# Antibody Fv variants against ribonuclease VapC

The target is ribonuclease VapC: MKVLDANFLIDYLNGEPAVERYYEANDGDREVWIAPAPAYAEALVGVGNLPDASVDDAIGALAWTEVYAVDEAVSEEAGYVADEVGAEGPFLDGVDATVAAVGRELDSPVVSADGDLTHDETRKVVEVENYRSPDPKR

The starting Fv, numbered sequentially along each chain, is: VH: QVQLQESGAGLVKPSETLSLTCGVAGGDQVIYYWSWIRQPPGKGLEWIGEISASGSTNYNPSLKSRVTISVDTSKSQFSLKLSSVTAADTAVYYCARGSFGVLFPKNFAYWGQGTLVTVSS VL: DIQMTQSPSILSASVGDRVTITCRASQSISSWLAWYQQKPGKAPTLVIYDSTKLQSGVPSRFSGTESGTEFTLTISSLQPDDFATYYCQQGYSTPWTFGQGTKLEIK

This is the structural model for those sequences.
Amino acid sequence: MKVLDANFLIDYLNGEPAVERYYEANDGDREVWIAPAPAYAEALVGVGNLPDASVDDAIGALAWTEVYAVDEAVSEEAGYVADEVGAEGPFLDGVDATVAAVGRELDSPVVSADGDLTHDETRKVVEVENYRSPDPKR
Amino acid sequence: QVQLQESGAGLVKPSETLSLTCGVAGGDQVIYYWSWIRQPPGKGLEWIGEISASGSTNYNPSLKSRVTISVDTSKSQFSLKLSSVTAADTAVYYCARGSFGVLFPKNFAYWGQGTLVTVSS
Amino acid sequence: DIQMTQSPSILSASVGDRVTITCRASQSISSWLAWYQQKPGKAPTLVIYDSTKLQSGVPSRFSGTESGTEFTLTISSLQPDDFATYYCQQGYSTPWTFGQGTKLEIK
Repeated sequence: MKVLDANFLIDYLNGEPAVERYYEANDGDREVWIAPAPAYAEALVGVGNLPDASVDDAIGALAWTEVYAVDEAVSEEAGYVADEVGAEGPFLDGVDATVAAVGRELDSPVVSADGDLTHDETRKVVEVENYRSPDPKR
Repeated sequence: QVQLQESGAGLVKPSETLSLTCGVAGGDQVIYYWSWIRQPPGKGLEWIGEISASGSTNYNPSLKSRVTISVDTSKSQFSLKLSSVTAADTAVYYCARGSFGVLFPKNFAYWGQGTLVTVSS
Repeated sequence: DIQMTQSPSILSASVGDRVTITCRASQSISSWLAWYQQKPGKAPTLVIYDSTKLQSGVPSRFSGTESGTEFTLTISSLQPDDFATYYCQQGYSTPWTFGQGTKLEIK
């Protein structure tokens, strides 16, 4: 399983080559790609804010992802993740902390190029792979 | 590397349904849109429509009342049906993979070899 | 629908010539224009994408330019392998539309 952040989804919709390379190098069609609901919503809101973009087209284009609902347990876990990271690292915002919490609950890597999610202190709490890095697991 | 190959009957009677299949081999398939494009003999190219692995479709409005594109991911195939054909539907039919990305921009780097379909009375 | 109008329809040239093919879009399409080369009995091959970017494996004598809604494909020194029909295609919005083609012939 791989847990996707909002920027990965946005970069996919925009045809960012790093996303294509990461997808193909990491089992591609054989992998399970998880989109936490807050990250999915952020990506679709970004499309909705563009004057010439179709939200319906973006929904269809993202149908290969599995949207993961955030319940009370995951919401509480996001708070614990943020507390643990924030001790020595960055203050995660609500979406980032929730994405990391989903990654920890599923025991699965978070896929992100975000500076806060790829931070060394965040990597102590959850596995993170940077799709824009030559070595995603560093 | 992805490879595409068209198959189906080369002759179709007027008013009947043209039916083609594109076999897809190699590469990942799920994140792309897959197109049918046709070319009448000695003429230009016309995009017919596209489909994703999830079954999401876009059709050329000029053809949409007669076109059905479907996908069978278990066989790595997608298909074209064009109903009520006339002599004007005689063309070489290509399948092609759309470029990566959905909102921007569409081009076609991978094509099948093409198959001629003749509509003959 | 976005119409793509190519000129000329037929272009006669000699090996070594510099040739230019023009494509005009009926509206703004940003930079989302592709050029294809097609030889008889073969599928089209992508030459240029995003109006100016050279597809992998395509010789550097091919180049593209854009100005507003006008796009050009230029071959700086024509080679025997370059005699073919060329199509432009807009990738801005569905339906994806092609120009009518330019046949590049030996003079």

All structures and outcomes here are computed predictions, not laboratory measurements.

## 1. Heavy Phe100Lys

Heavy Phe100, in CDR-H3, rests against target Tyr12, Gly15, Val19 and Glu20. For Phe100Lys, predicted binding is far lower, and the starting design remains the current lead. The mutant cannot be placed reliably on the target. A flexible, charged chain is probably a poor substitute for the broad ring.

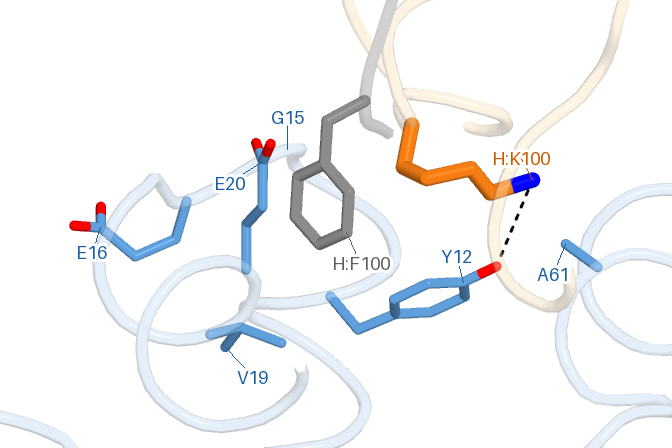
Heavy Phe100Lys, with the old side chain gray, the new one orange, and target residues including Tyr12, Gly15, Val19 and Glu20 blue. The close-ups each come from a single predicted structure, whose polar contacts are dashed; some don't hold up in repeat predictions, and the text doesn't count them.

## 2. Heavy Asp28Arg+Gly101Leu

Heavy Asp28, in CDR-H1, touches target Tyr23, Gly28 and Asp29 and hydrogen-bonds to the Asp29 backbone. Heavy Gly101, in CDR-H3, grazes target Tyr12, Leu13 and Gly15. With Asp28Arg+Gly101Leu included, the binder is expected to fall far short of the current lead. No dependable binding mode emerges. Leucine may crowd the loop, but either replacement could be responsible.

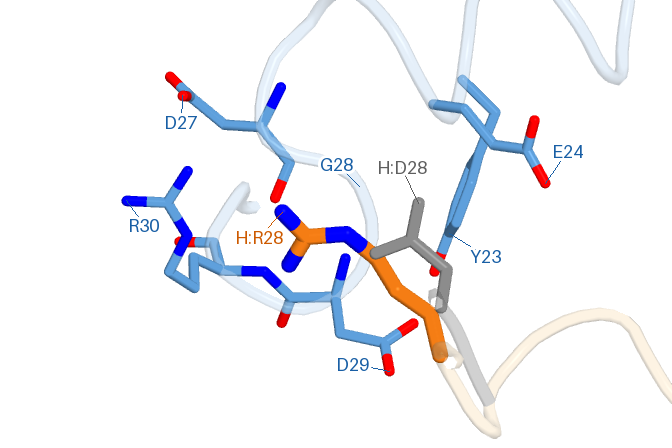
Heavy Asp28Arg, overlaid on the earlier pose, near target Tyr23, Glu24 and Asp29.

## 3. Heavy Phe100Arg + light Ser30Asp

Arginine replaces the heavy Phe100 ring beside target Tyr12, and aspartate replaces light Ser30, a CDR-L1 residue without lasting target contact. This mutant is predicted to bind far less avidly than the current lead. Its placement is uncertain. Given the lysine result, losing the ring is the likelier cause.

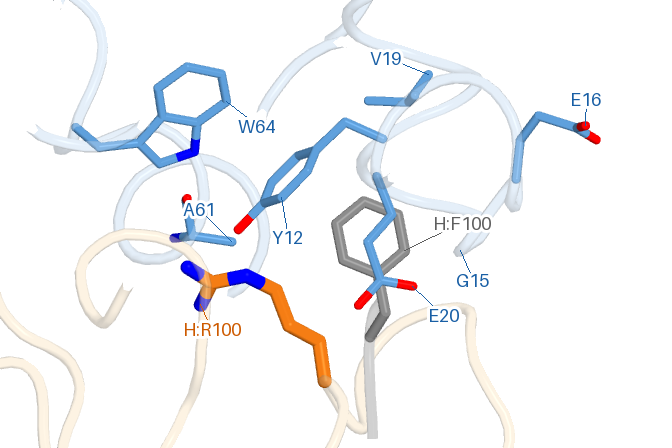
Heavy Phe100Arg, overlaid on the earlier pose, near target Tyr12, Gly15 and Glu20.

## 4. Heavy Tyr32Asn

Heavy Tyr32, in CDR-H1, lies against target Glu20 and hydrogen-bonds to both Glu20 and Glu24. The computed call on Tyr32Asn: far worse. The complex has no well-defined arrangement. Asparagine can donate hydrogen bonds, but is probably too short to reach both carboxylates.

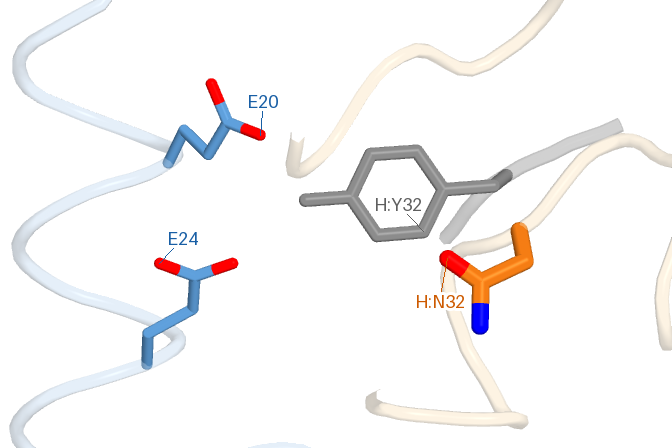
Heavy Tyr32Asn, overlaid on the earlier pose, with target Glu20 and Glu24.

## 5. Heavy Val30Lys

Heavy Val30, in CDR-H1, touches target Asp29 and Trp64, and its backbone hydrogen-bonds to Asp29. If Val30Lys is made, binding is expected to improve, so this mutant becomes the current lead. Lysine gives up Trp64, keeps the Asp29 contacts and adds a hydrogen bond to that residue's backbone. Its positive charge probably suits this acidic region, although no salt bridge appears.

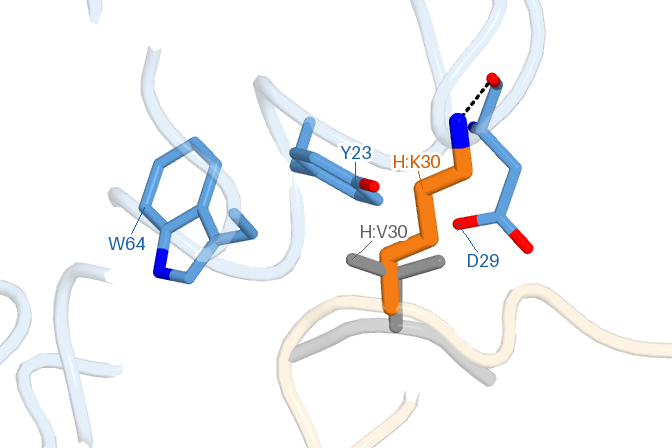
Heavy Val30Lys with target Tyr23, Asp29 and Trp64.

## 6. Heavy Asp28Tyr

Heavy Asp28 bonds to the target backbone but sits near the like charges of target Glu24 and Asp29. For Asp28Tyr, predicted binding is lower than the current lead's. Tyrosine only brushes Asp29. Heavy Lys30 gains a bond to the target Glu31 backbone, while heavy Tyr32 loses its bond to Glu24. The bulky ring seems to forfeit more than charge relief returns.

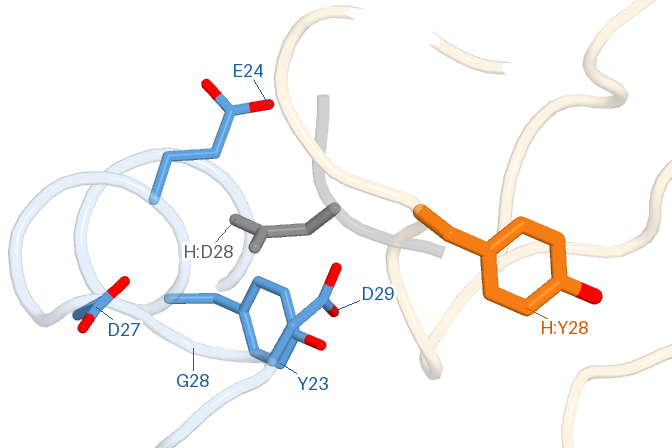
Heavy Asp28Tyr beside target Tyr23, Glu24 and Asp29.

## 7. Heavy Asp28Gln

Glutamine also removes the charge of heavy Asp28, which contacts target Tyr23, Gly28 and Asp29. With Asp28Gln included, the binder is expected to track the current lead closely, and the replacement is not kept. Glutamine touches target Tyr23, Glu24, Asp27 and Asp29 and bonds to the Gly28 and Asp29 backbones. These richer contacts do not explain the unchanged result.

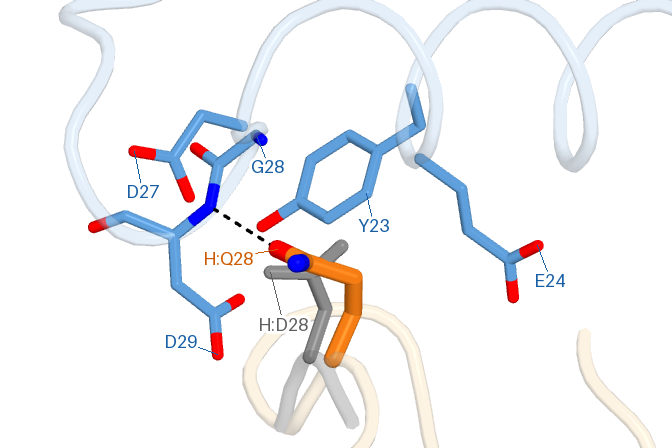
Heavy Asp28Gln with target Tyr23, Glu24, Asp27, Gly28 and Asp29.

## 8. Heavy Ile31Val

Heavy Ile31, in CDR-H1, nestles among target Tyr12, Tyr23 and Trp64, with its backbone bonded to Tyr12. The Ile31Val mutant is predicted to bind far less avidly than the current lead. Valine keeps the same partners, but CDR-H3 loses contacts with target Asn14, Glu16 and Asp57 while gaining Val19. The shorter chain may underfill the aromatic pocket, though the local contacts hardly explain so large a loss.

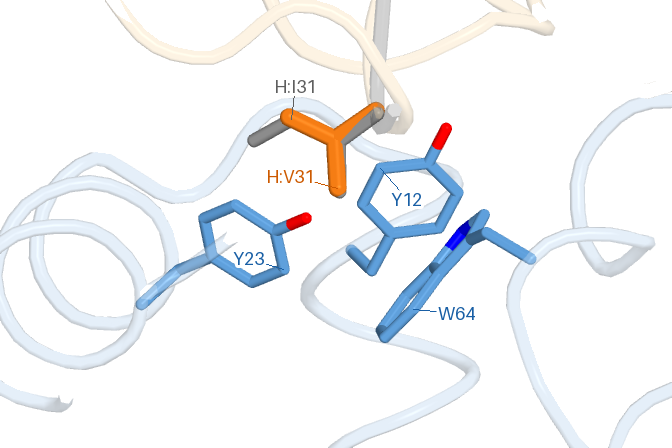
Heavy Ile31Val among target Tyr12, Tyr23 and Trp64.

## 9. Heavy Asp28Ala+Phe104Asn

Heavy Asp28 lies near acidic target Glu24 and Asp29, while heavy Phe104, in CDR-H3, covers target Asn14 and Gly15. The computed call on Asp28Ala+Phe104Asn: better, and both replacements enter the current lead. Alanine touches only target Tyr23, and asparagine only Asn14. Removing repulsion without adding bulk may help, as may matching one amide with another, but the effects cannot be separated.

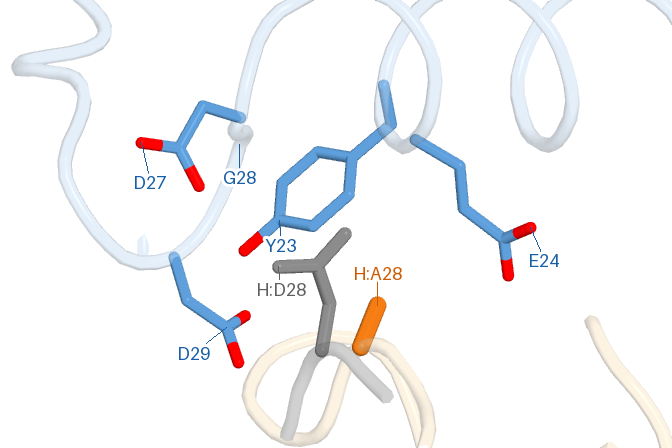
Heavy Asp28Ala near target Tyr23, Glu24 and Asp29.

## 10. Heavy Ser52Gln + light Thr52Ser

Neither heavy Ser52, in CDR-H2, nor light Thr52, in CDR-L2, contacts the target consistently. If they become glutamine and serine respectively, predicted binding is essentially untouched, and the current lead stands. Heavy Gln52 reaches target Ala61, bonding to its backbone and to target Tyr12, while light Ser52 remains unengaged. The new bonds may merely repay the cost of displacing water.

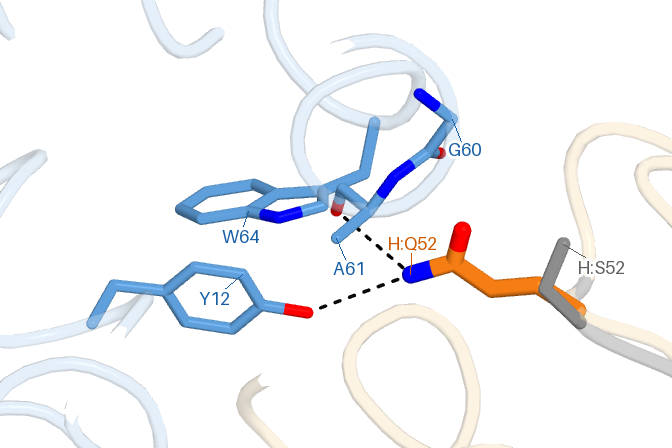
Heavy Ser52Gln with target Tyr12, Gly60, Ala61 and Trp64.

## 11. Heavy Gln29Met+Ser52Gln

Heavy Gln29, in CDR-H1, bonds through its backbone to target Asp29, while heavy Ser52 has no regular partner. For Gln29Met+Ser52Gln, predicted binding is higher, making this the current lead. Methionine keeps the backbone bond, and glutamine skims target Gly60 and Ala61. The heavy Ala28 backbone gains a bond to target Glu24, and heavy Val102 leaves Ala61. Since Ser52Gln brings no gain in the preceding mutant, methionine may help by settling CDR-H1, but it is not tested alone.

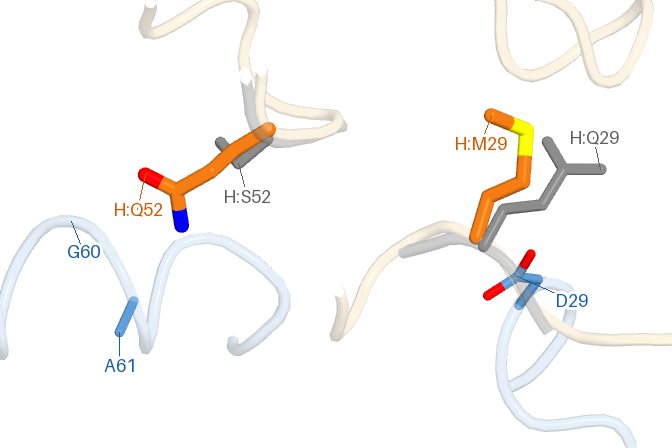
Heavy Gln29Met+Ser52Gln with target Asp29, Gly60 and Ala61.

## 12. Heavy Phe100Ser+Val102Lys

Heavy Phe100 now covers target Tyr12, Gly15, Glu16 and Glu20. Nearby, heavy Val102 touches target Leu13, Asp57 and Ala58 and pairs backbones with Leu13. With Phe100Ser+Val102Lys included, the binder is expected to underperform the current lead. Serine bonds to Glu20, while lysine keeps the backbone pairing and touches target Asp57 and Ala61. Glu20 loses its hydrogen bond to heavy Tyr32 and its salt bridge to heavy Arg97, which probably compounds the loss of the ring.

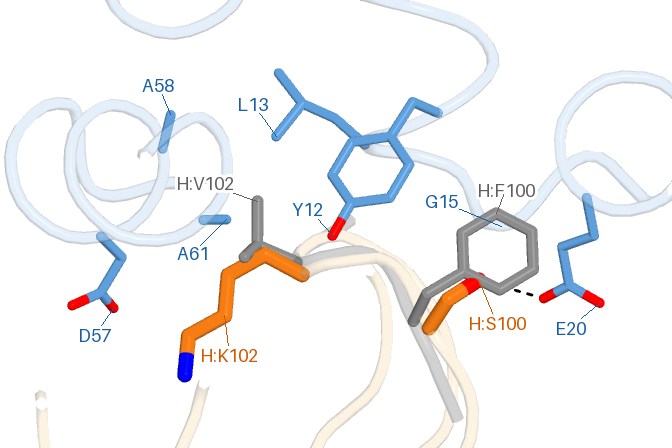
Heavy Phe100Ser+Val102Lys near target Tyr12, Leu13, Glu20 and Asp57.

## 13. Heavy Ile31Leu+Asn104Ile

Heavy Ile31 occupies the target's aromatic pocket, and heavy Asn104 touches target Asn14. The Ile31Leu+Asn104Ile mutant is predicted to bind far less avidly than the current lead. Both positions keep their partners and leucine adds target Glu20, but heavy Tyr32 loses its bond to target Glu24. Leucine's different branching may disturb its neighbor, although Asn104Ile could share the blame.

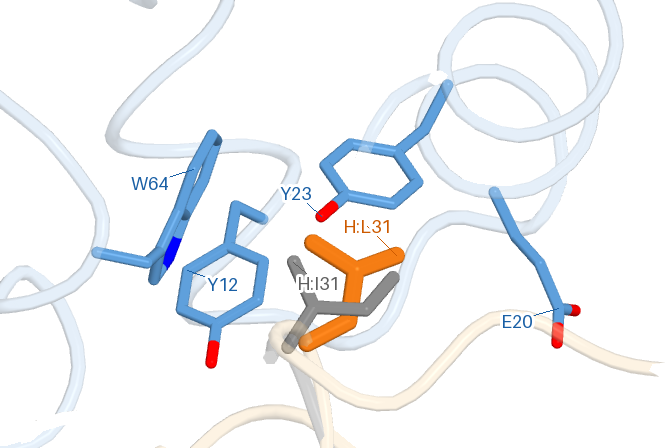
Heavy Ile31Leu among target Tyr12, Glu20, Tyr23 and Trp64.

## 14. Heavy Phe100Arg+Asn104Phe

Heavy Phe100 spans target Tyr12, Gly15, Glu16 and Glu20, and heavy Asn104 meets target Asn14. The computed call on Phe100Arg+Asn104Phe: far worse than the current lead. Arginine forms a salt bridge with Glu20 and bonds to the Glu16 backbone, and the restored heavy Phe104 covers Asn14 and Gly15. Heavy Val102 loses its packing against target Leu13. Charge pairing apparently cannot replace the ring at heavy position 100, though the reversion at 104 may also contribute.

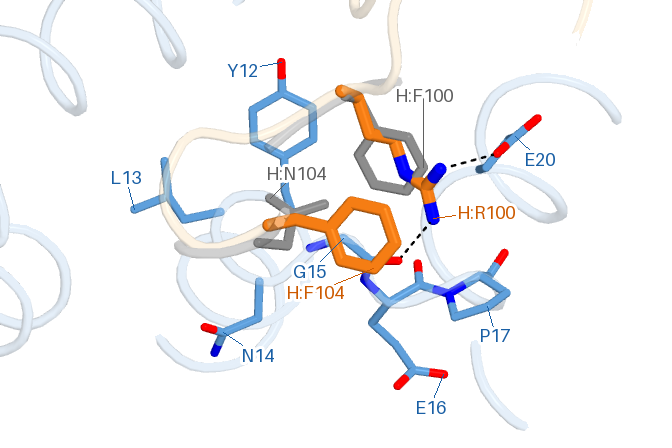
Heavy Phe100Arg+Asn104Phe near target Tyr12, Asn14, Gly15, Glu16 and Glu20.

## 15. Heavy Ile31Asn+Arg97His

Heavy Ile31 sits against the target's aromatic rings, and heavy Arg97, in CDR-H3, forms a salt bridge with target Glu20. If Ile31Asn+Arg97His is made, binding is expected to be severely compromised. Asparagine hydrogen-bonds to target Tyr12 and Tyr23, histidine finds no stable partner, and heavy Val102 loses its backbone bond to target Leu13. Burying a polar group and breaking the salt bridge are both plausible costs.

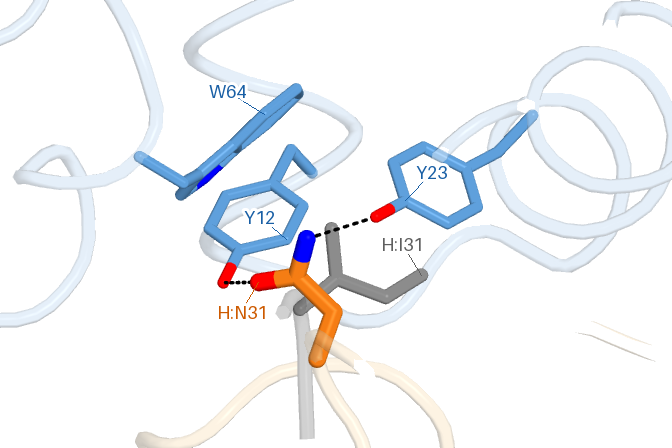
Heavy Ile31Asn with target Tyr12, Tyr23 and Trp64.

## 16. Heavy Tyr32Arg

Heavy Tyr32 is a neutral hydrogen-bonding partner for target Glu20 and Glu24. For Tyr32Arg, predicted binding is lower than the current lead's. Arginine forms salt bridges with both glutamates, but heavy Arg97 loses its own with Glu20. The two arginines probably compete for that carboxylate.

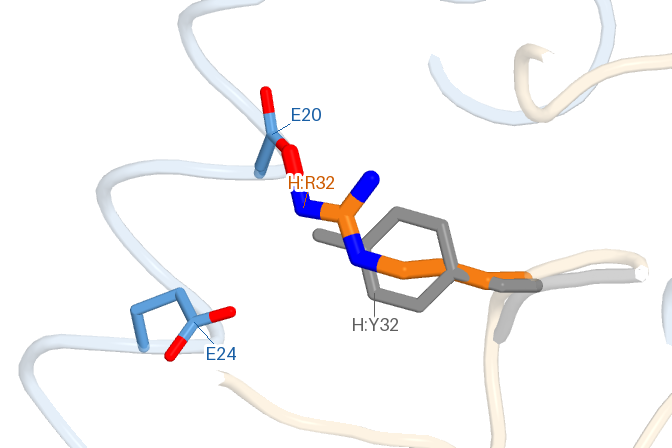
Heavy Tyr32Arg with target Glu20 and Glu24.

## 17. Heavy Met29Lys+Ile31Leu

Heavy Met29 bonds through its backbone to target Asp29, and heavy Ile31 contacts target Tyr12, Tyr23 and Trp64. With Met29Lys+Ile31Leu included, the binder is expected to underperform the current lead. Those contacts persist, and leucine again reaches target Glu20. Heavy Tyr32 loses its packing on Glu20 and its bond to target Glu24, and the heavy Arg97 salt bridge breaks. The recurring pattern suggests that leucine intrudes on this polar network, though lysine's share is unknown.

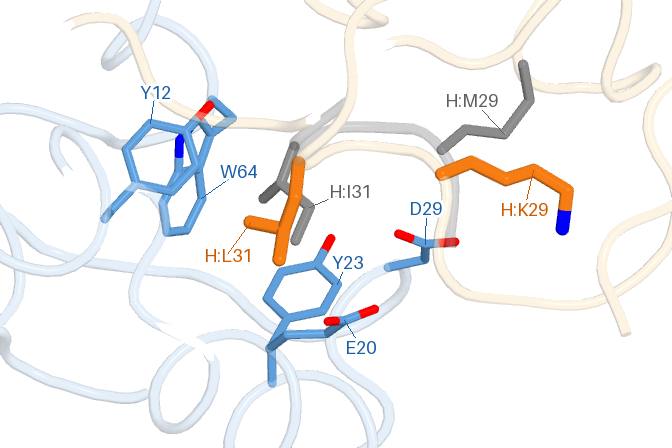
Heavy Met29Lys+Ile31Leu with target Tyr12, Glu20, Tyr23, Asp29 and Trp64.

## What the target asks of a binder

The best design overall is mutant 11, which carries heavy Asp28Ala+Gln29Met+Val30Lys+Ser52Gln+Phe104Asn. Its interface is modelled with confidence, and it is predicted to bind far better than the starting design.

Its sequence is: VH: QVQLQESGAGLVKPSETLSLTCGVAGGAMKIYYWSWIRQPPGKGLEWIGEIQASGSTNYNPSLKSRVTISVDTSKSQFSLKLSSVTAADTAVYYCARGSFGVLNPKNFAYWGQGTLVTVSS VL: DIQMTQSPSILSASVGDRVTITCRASQSISSWLAWYQQKPGKAPTLVIYDSTKLQSGVPSRFSGTESGTEFTLTISSLQPDDFATYYCQQGYSTPWTFGQGTKLEIK

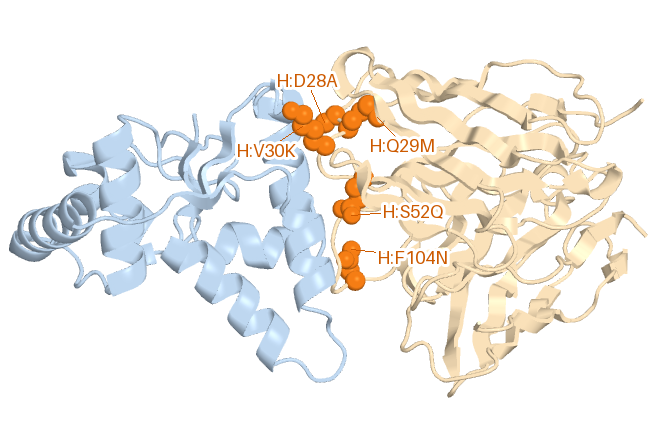
The final complex, with the target pale blue, the binder pale orange, and side chains that differ from the start as orange spheres.

The predictions favor an interface carried by CDR-H1 and CDR-H3. Its hydrophobic core needs isoleucine at heavy position 31, among target Tyr12, Tyr23 and Trp64, and phenylalanine at heavy position 100, over target Tyr12 and Gly15. Alongside, heavy Tyr32 hydrogen-bonds to target Glu20 and Glu24, and heavy Arg97 supplies the countercharge for Glu20. Heavy Val102 and Leu103 hold target Leu13 through backbone bonds and nonpolar packing.

The predicted gains lie around this core. Near target Asp29, lysine is favored at heavy position 30. A small, neutral heavy Ala28 is favored together with Asn104, and heavy Met29 together with Gln52, each supported only as a pair.

The predictions argue against a bulky ring at heavy position 28, a shorter, differently branched or polar side chain at 31, asparagine or arginine at 32, and loss of the ring at 100. On this acidic surface, a new salt bridge is not expected to help if it costs aromatic packing or displaces an existing charge pair.